A leucine in the middle of a hydrophobic helix lay at the centre of the binding site, ringed by binder side chains. The target was an Actinomycetes protein of the polyketide cyclase / dehydrase and lipid transport family, and the binder was a helical minibinder of 68 residues.

Target sequence: MEHRTSVLTTAGPTELWRALTDPTEWPRWTASMTRVEALDGPVAPGNRFRIVQPGLRPMVWTVTGYVDGSSYEWTASLPGVTSVAWHAVGSAPDGRFRIELGIRQSGPLAPLVGLLVGRRTRRYVDAEAEGLVRYAEHAG

Starting binder: DEIDEFVKGFSEEERKALKKAIEKLRNGEDPDLDEVFKLAEKKKDEKFYRVAVSLLIVKKLFFPDLKN

Backbone model:
């Protein structure tokens, strides 16, 4: 399963990047996350976050890719399924900016996982992107 | 239908049981996996049994607090 969404915004890239790299604040405006705990510190290579979502087992995500001011990805692994989620800031053709959120799941159980929770996962990613943009626009 | 595609390699009885279990899990309801495993034993269908085991694993990993 793979899903991505991109949302246009009037917020600047500094505000967008701050919003993307402040995941412990995300539960304040997104229903998809009950709690986000920073286990090792800020969003940086190798640092971990424990994310609690309604009705799902808590999962630990490790930052496995990071380009300062631009993008990062984090990875969570369970038996038979690996999930990689990415977060990026970009420009738009009309002089505005955008964020992109995406998720990719792989492994022998990934087809069944996608069948069972894929619709909910896509909805959550879309809502998180919309919420992050609104948060960045309000804070800036 | 992505459920129909997932189960298309099974007999009608097997497809019905899998579709029911998958639909229940999607709705946050506890499926009757005992019924699925009993059908697997009756049919002696190893491929179907492996799908039943995968459903149990995914239920335990992703739906730990199912309502019953």
């Amino acid at each position: 399963m793979e899903h991505r969404t991109s949302v246009l915004t009037t917020a600047g890239p500094t505000e967008l990047w701050r919003a993307l790299t402040d995941p412990t604040e995300w539960p304040r405006w997104t229903a998809s996350m009950t709690r986000v705990e920073a286990l090792d510190g800020p969003v940086a290579p190798g640092n971990r976050f424990r994310i609690v979502q309604p009705g799902l087992r808590p999962m630990v995500w490790t930052v496995t890719g990071y380009v300062d001011g631009s993008s990062y990805e984090w990875t969570a692994s369970l038996p038979g399924v690996t999930s990689v989620a990415w977060h990026a800031v970009g420009s738009a053709p009309d002089g505005r900016f955008r964020i992109e959120l995406g998720i990719r799941q792989s492994g022998p159980l990934a087809p069944l996982v996608g069948l069972l929770v894929g619709r909910r996962t896509r909805r959550y990613v879309d809502a998180e992107a919309e919420g992050l943009v609104r948060y960045a626009e309000h804070a800036g | 239908d992505e459920i129909d595609e997932f189960v298309k390699g099974f007999s009608e009885e097997e497809r019905k049981a899998l579709k029911k279990a998958i639909e229940k899990l999607r709705n946050g309801e506890d499926p009757d996996l005992d019924e699925v495993f009993k059908l697997a034993e009756k049919k002696k269908d190893e491929k179907f049994y492996r799908v039943a085991v995968s459903l149990l694993i995914v239920k335990k990993l992703f739906f730990p607090d199912l309502k019953n």

That leucine, target Leu116, met binder Ile22, Leu25 and Arg26 of helix 2, Val58 of helix 4 and Phe63 of the following loop. Binder Phe6 and Leu55 covered target Leu112, while binder residues 60 to 64 reached the target loops around Arg57 and Pro79. All structures, and every gain, loss or retention of binding, were computed rather than measured. Each mutant was compared with its parent, the best design at that point.

R26Q was predicted to be harmless. In helix 2, both arginine and glutamine hydrogen-bonded to the backbone of target Leu115 and rested against Leu116. Glutamine also removed a positive charge close to target Arg119, but the lack of benefit suggested that this repulsion cost little. The parent kept Arg26.

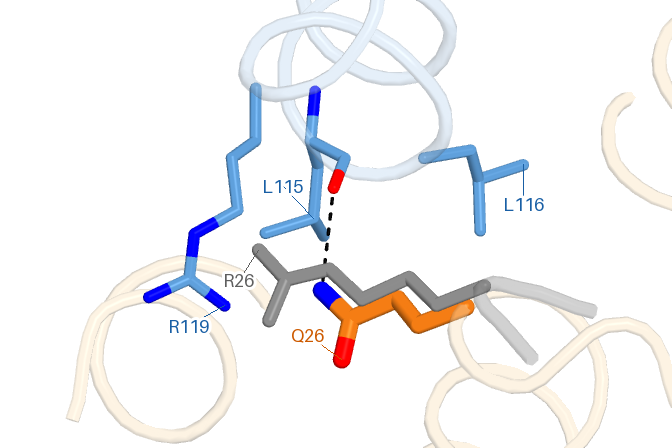
R26Q beside target Leu115, Leu116 and Arg119, with the old side chain in gray, the new one in orange and target residues in blue. Each close-up shows one of several predicted models, with close polar atoms joined by dashes; a bond that most other predictions lack is treated as absent in the text.

With K60Y, computed binding stayed about level. This helix 4 residue bonded to target Arg57 through its backbone, which either side chain allowed. Binder Leu61 added a backbone hydrogen bond to the same arginine without evident advantage, and the edit was not retained.

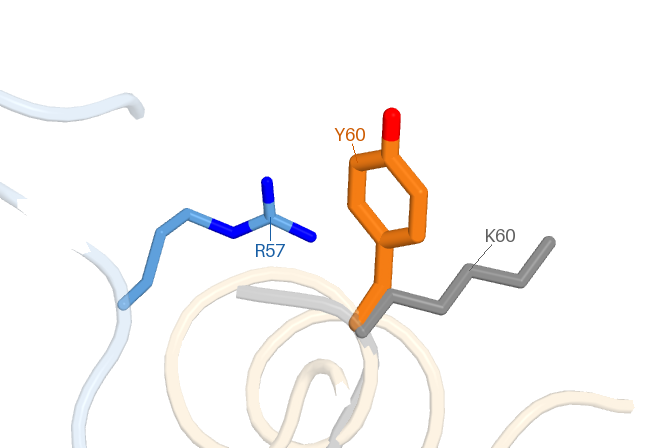
K60Y and target Arg57.

The I22W mutant scored far below the parent and was discarded. Ile22 in helix 2 had touched target Leu115 and Leu116, whereas the mutant could not be placed reliably on the target. Tryptophan is hydrophobic too, but its rigid double ring was probably too large for the space.

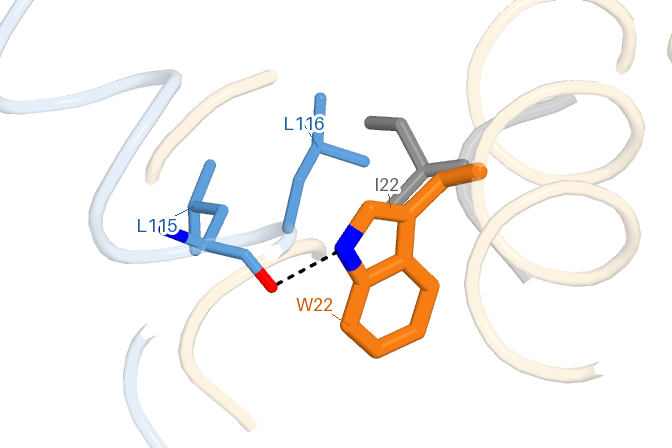
I22W with target Leu115 and Leu116.

The I22M mutant was predicted to bind better and became the parent. Methionine kept the contact with target Leu116, though not the one with Leu115 in this model, so the contacts alone did not explain the gain. A flexible, unbranched chain may have settled more easily against the target helix.

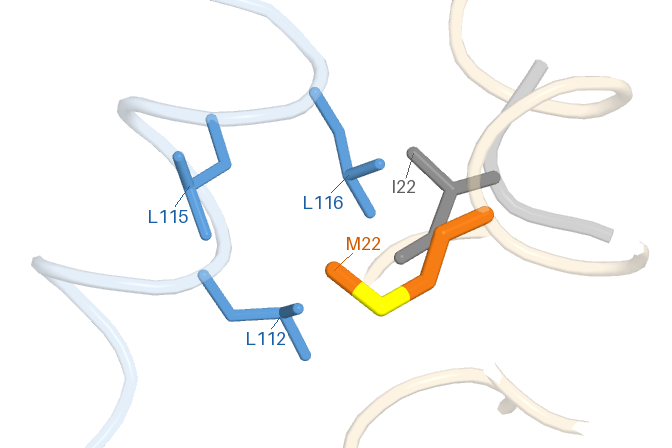
I22M with target Leu112, Leu115 and Leu116.

The predicted effect of Y49I was neutral. Neither tyrosine nor isoleucine at this helix 4 position made a lasting contact with the target, consistent with a location outside the interface. Tyr49 stayed in the parent.

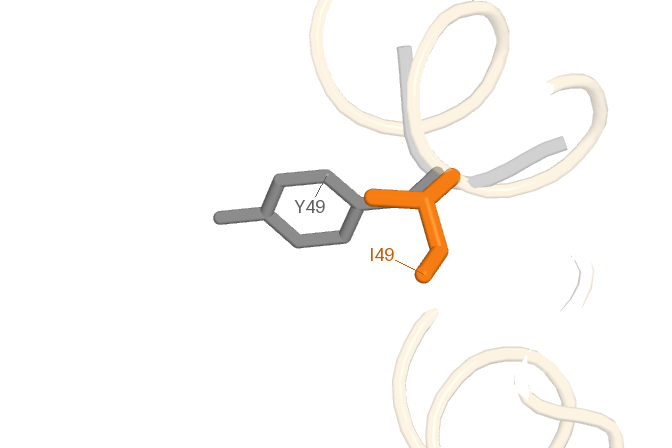
Y49I, with no target residue near enough to be drawn.

Computed binding went down sharply with L55Y. Leu55 in helix 4 had lain against target Leu112, and with tyrosine no dependable binding arrangement emerged. A bulky ring tipped with a hydroxyl probably fitted poorly where a compact aliphatic group had been. The edit was dropped.

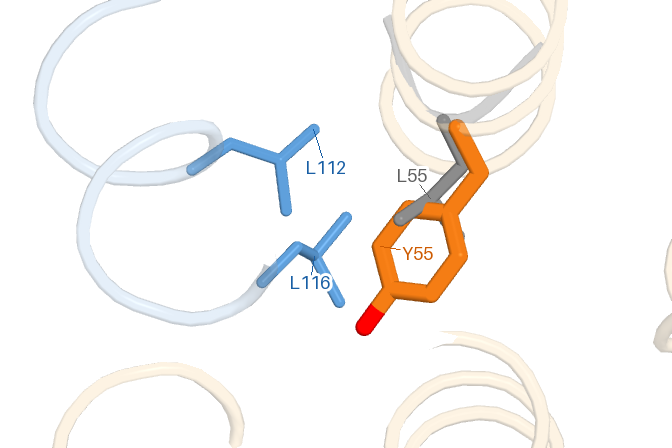
L55Y near target Leu112 and Leu116.

L55K was predicted to be very harmful and was also dropped. The leucine contact with target Leu112 gave way to an uncertain placement of the binder. Lysine is slender and flexible, so the likelier problem here was the cost of bringing a charge into nonpolar surroundings.

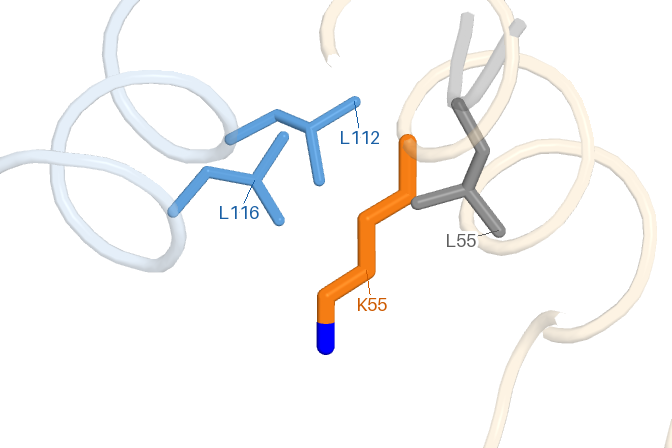
L55K near target Leu112 and Leu116.

For V58K, the predicted effect was strongly negative. Val58 in helix 4 had nestled among target Leu112, Val113 and Leu116, and the mutant complex could not be modelled with confidence. Those side chains offer no partner for an ammonium group, and probably left little room for a long residue. Valine was kept.

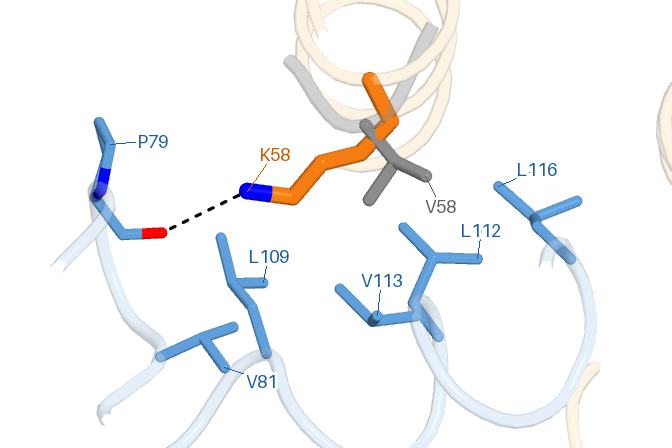
V58K among target Pro79, Val81, Leu109, Leu112, Val113 and Leu116.

The M22E mutant was predicted to bind far worse. Methionine had covered target Leu116, but with glutamate the binder's position became uncertain. Because the two side chains have a similar reach, the result pointed to the penalty of stripping water from a carboxylate beside a leucine. Met22 remained.

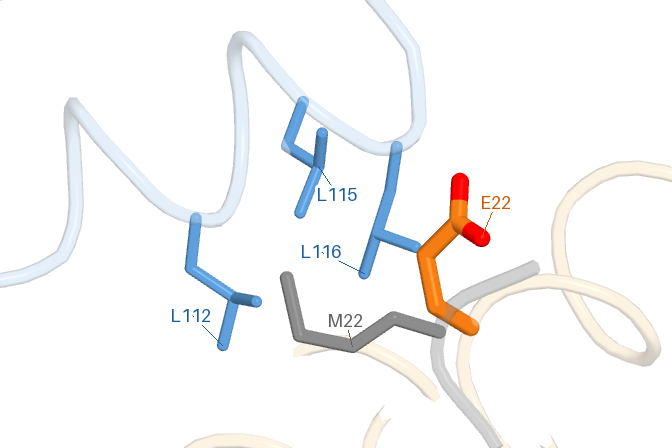
M22E with target Leu112, Leu115 and Leu116.

F63E scored below the parent and was not adopted. The loop phenylalanine had leaned on target Leu116 and Val117, whereas glutamate only grazed Arg57. Binder Phe62 also lost target Val81 and Val113, and binder Pro64 lost Leu56. New contacts included a salt bridge from binder Glu2 to target Arg119, a main-chain hydrogen bond from binder Leu61 to target Arg57, and a touch between binder Asp65 and target Gly55. These apparently did not repay the lost hydrophobic packing.

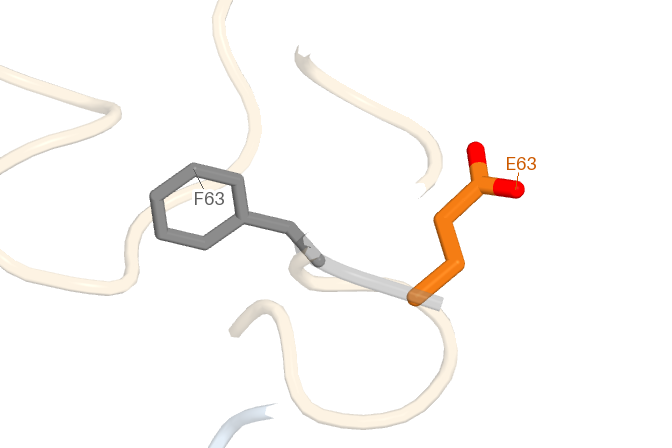
F63E, with the old binder laid onto the new pose and no target residue near enough to be drawn.

With L55P, computed binding fell steeply, and the parent was unchanged. Proline did not maintain the leucine's contact with target Leu112. Binder Ile57, Phe63 and Pro64 lost target Leu109, Leu116 and Leu56, respectively, although binder Ile3 gained Leu115. Proline lacks the amide hydrogen that a helix needs, so distortion of helix 4 could account for these scattered losses.

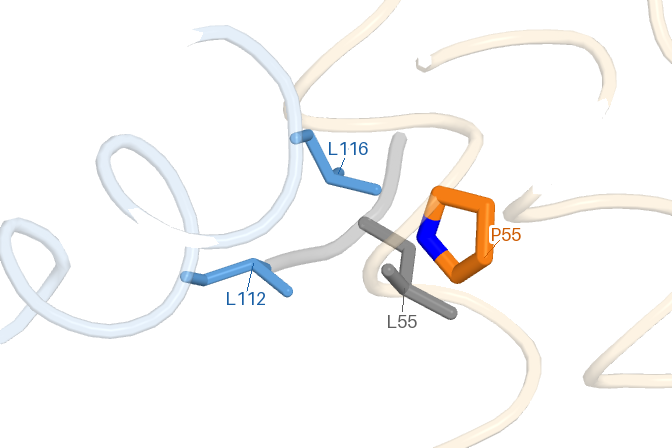
L55P near target Leu112 and Leu116.

P64E scored about the same as the parent and was not carried forward. The loop proline had touched target Gly55, Leu56 and Arg57, while glutamate merely brushed Arg57. Elsewhere, binder Arg26 gained target Leu116 and binder Val58 gained Leu109. Binder Phe62 formed a main-chain hydrogen bond with target Arg57 but lost Val117. The gains and losses may have cancelled.

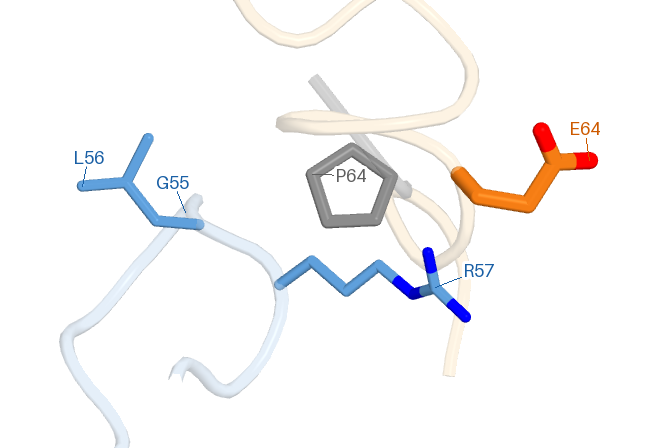
P64E beside target Gly55, Leu56 and Arg57.

V58Y was predicted to be severely harmful and was rejected. Tyrosine still reached target Leu112, Val113 and Leu116, but binder Phe6, Phe62 and Phe63 lost target Leu112, Val117 and Leu116, respectively. The large ring probably propped the surfaces apart at its neighbours' expense. A salt bridge from binder Glu2 to target Arg119 and a contact from binder Arg26 to target Leu116 did not compensate.

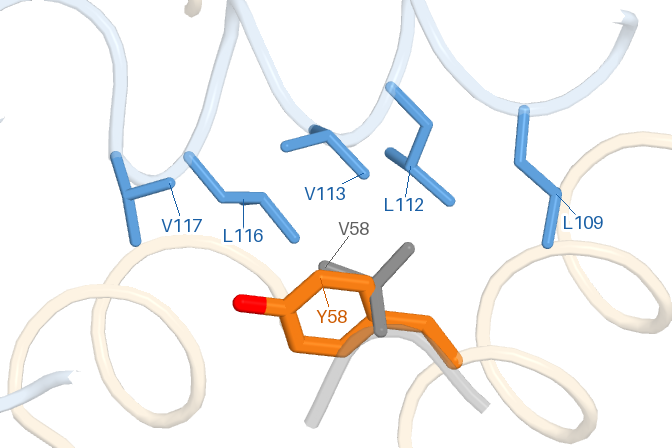
V58Y among target Leu109, Leu112, Val113, Leu116 and Val117.

F62A had a large negative predicted effect. At the end of helix 4, Phe62 had spanned target Leu56, Met59, Leu78, Val81, Val113 and Val117, with its backbone bonded to Arg120. Alanine made only glancing contact with target Gly55, Leu56 and Arg57. Removing the ring presumably emptied a hydrophobic pocket between the target's helix, strands and loops, and Phe62 was retained.

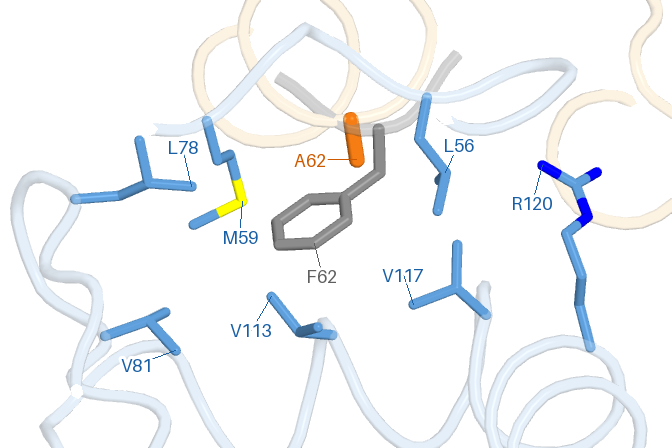
F62A with target Leu56, Met59, Leu78, Val81, Val113, Val117 and Arg120.

Computed binding went up with P64H, which joined Met22 in the parent. Where proline had only rested on the target loop, histidine made a main-chain hydrogen bond with Gly55 and still lay against Leu56. Binder Arg26 gained target Leu116, and binder Phe62 traded its Val117 contact for a main-chain bond with Arg57. Those shifts had also accompanied P64E, so the Gly55 bond together with the preserved Leu56 contact was the likelier source of the gain.

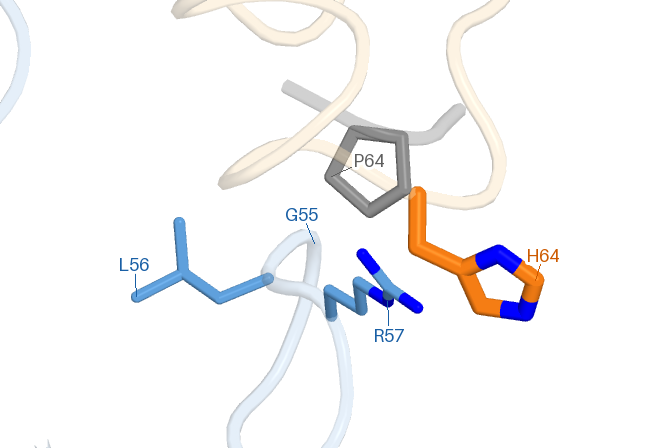
P64H beside target Gly55, Leu56 and Arg57.

The V58A mutant was predicted to bind worse and was set aside. Valine had fitted against target Leu109, Leu112, Val113 and Leu116, whereas alanine scarcely reached the last three. Underfilling this hollow appeared costly, though less so than introducing lysine or tyrosine.

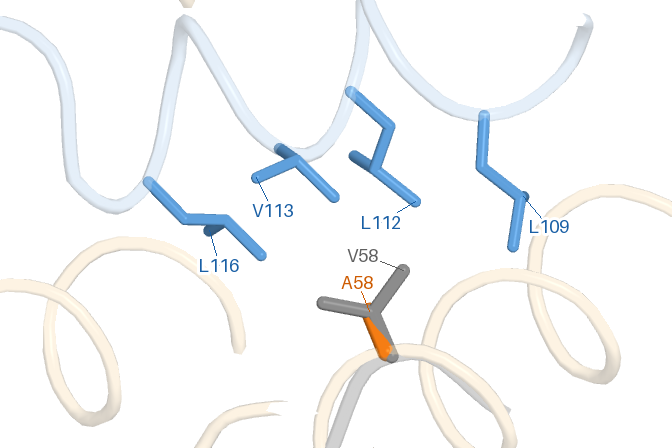
V58A among target Leu109, Leu112, Val113 and Leu116.

L55I was predicted to be helpful and was kept. Isoleucine met target Leu112 just as leucine had, and binder Phe62 regained target Val117. Moving the branch point preserved size and hydrophobicity and may have adjusted how helix 4 sat, although the local contact itself showed no difference.

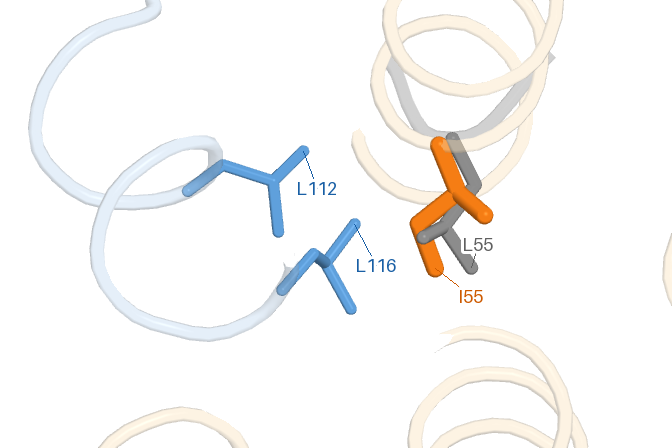
L55I near target Leu112 and Leu116.

The best design overall combined I22M, L55I and P64H. It was predicted to bind far better than the starting binder, and its interface was modelled with confidence.

Final binder: DEIDEFVKGFSEEERKALKKAMEKLRNGEDPDLDEVFKLAEKKKDEKFYRVAVSILIVKKLFFHDLKN

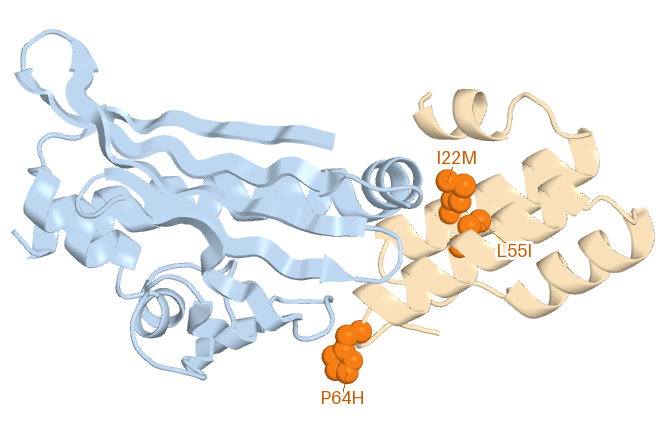
The final complex, with the target in pale blue, the binder in pale orange and the side chains from I22M, L55I and P64H as orange spheres.

The predictions favored a binder that covered the target's hydrophobic helix with nonpolar side chains of closely matched size. On the binder, this meant a flexible methionine at position 22 against target Leu115 and Leu116, isoleucine at 55 against Leu112, and a compact valine at 58 among Leu109, Leu112, Val113 and Leu116. Large nonpolar rings were favored at 62, in the pocket by target Met59, Leu78 and Val81, and at 63, over Leu116 and Val117, although each was compared with only one replacement. At the edge of the site, the favored arrangement paired the binder's backbone with target Gly55 and Arg57, with histidine at 64 also covering Leu56.

Binder positions 26, 49 and 60 tolerated the edits tried without gaining from them. The changes to avoid, according to the predictions, were charges at 22, 55, 58 or 63, bulky aromatics at 22, 55 or 58, proline at 55 within helix 4, and truncation to alanine at 58 or 62. Added salt bridges at the rim did not restore computed binding once the hydrophobic fit was lost.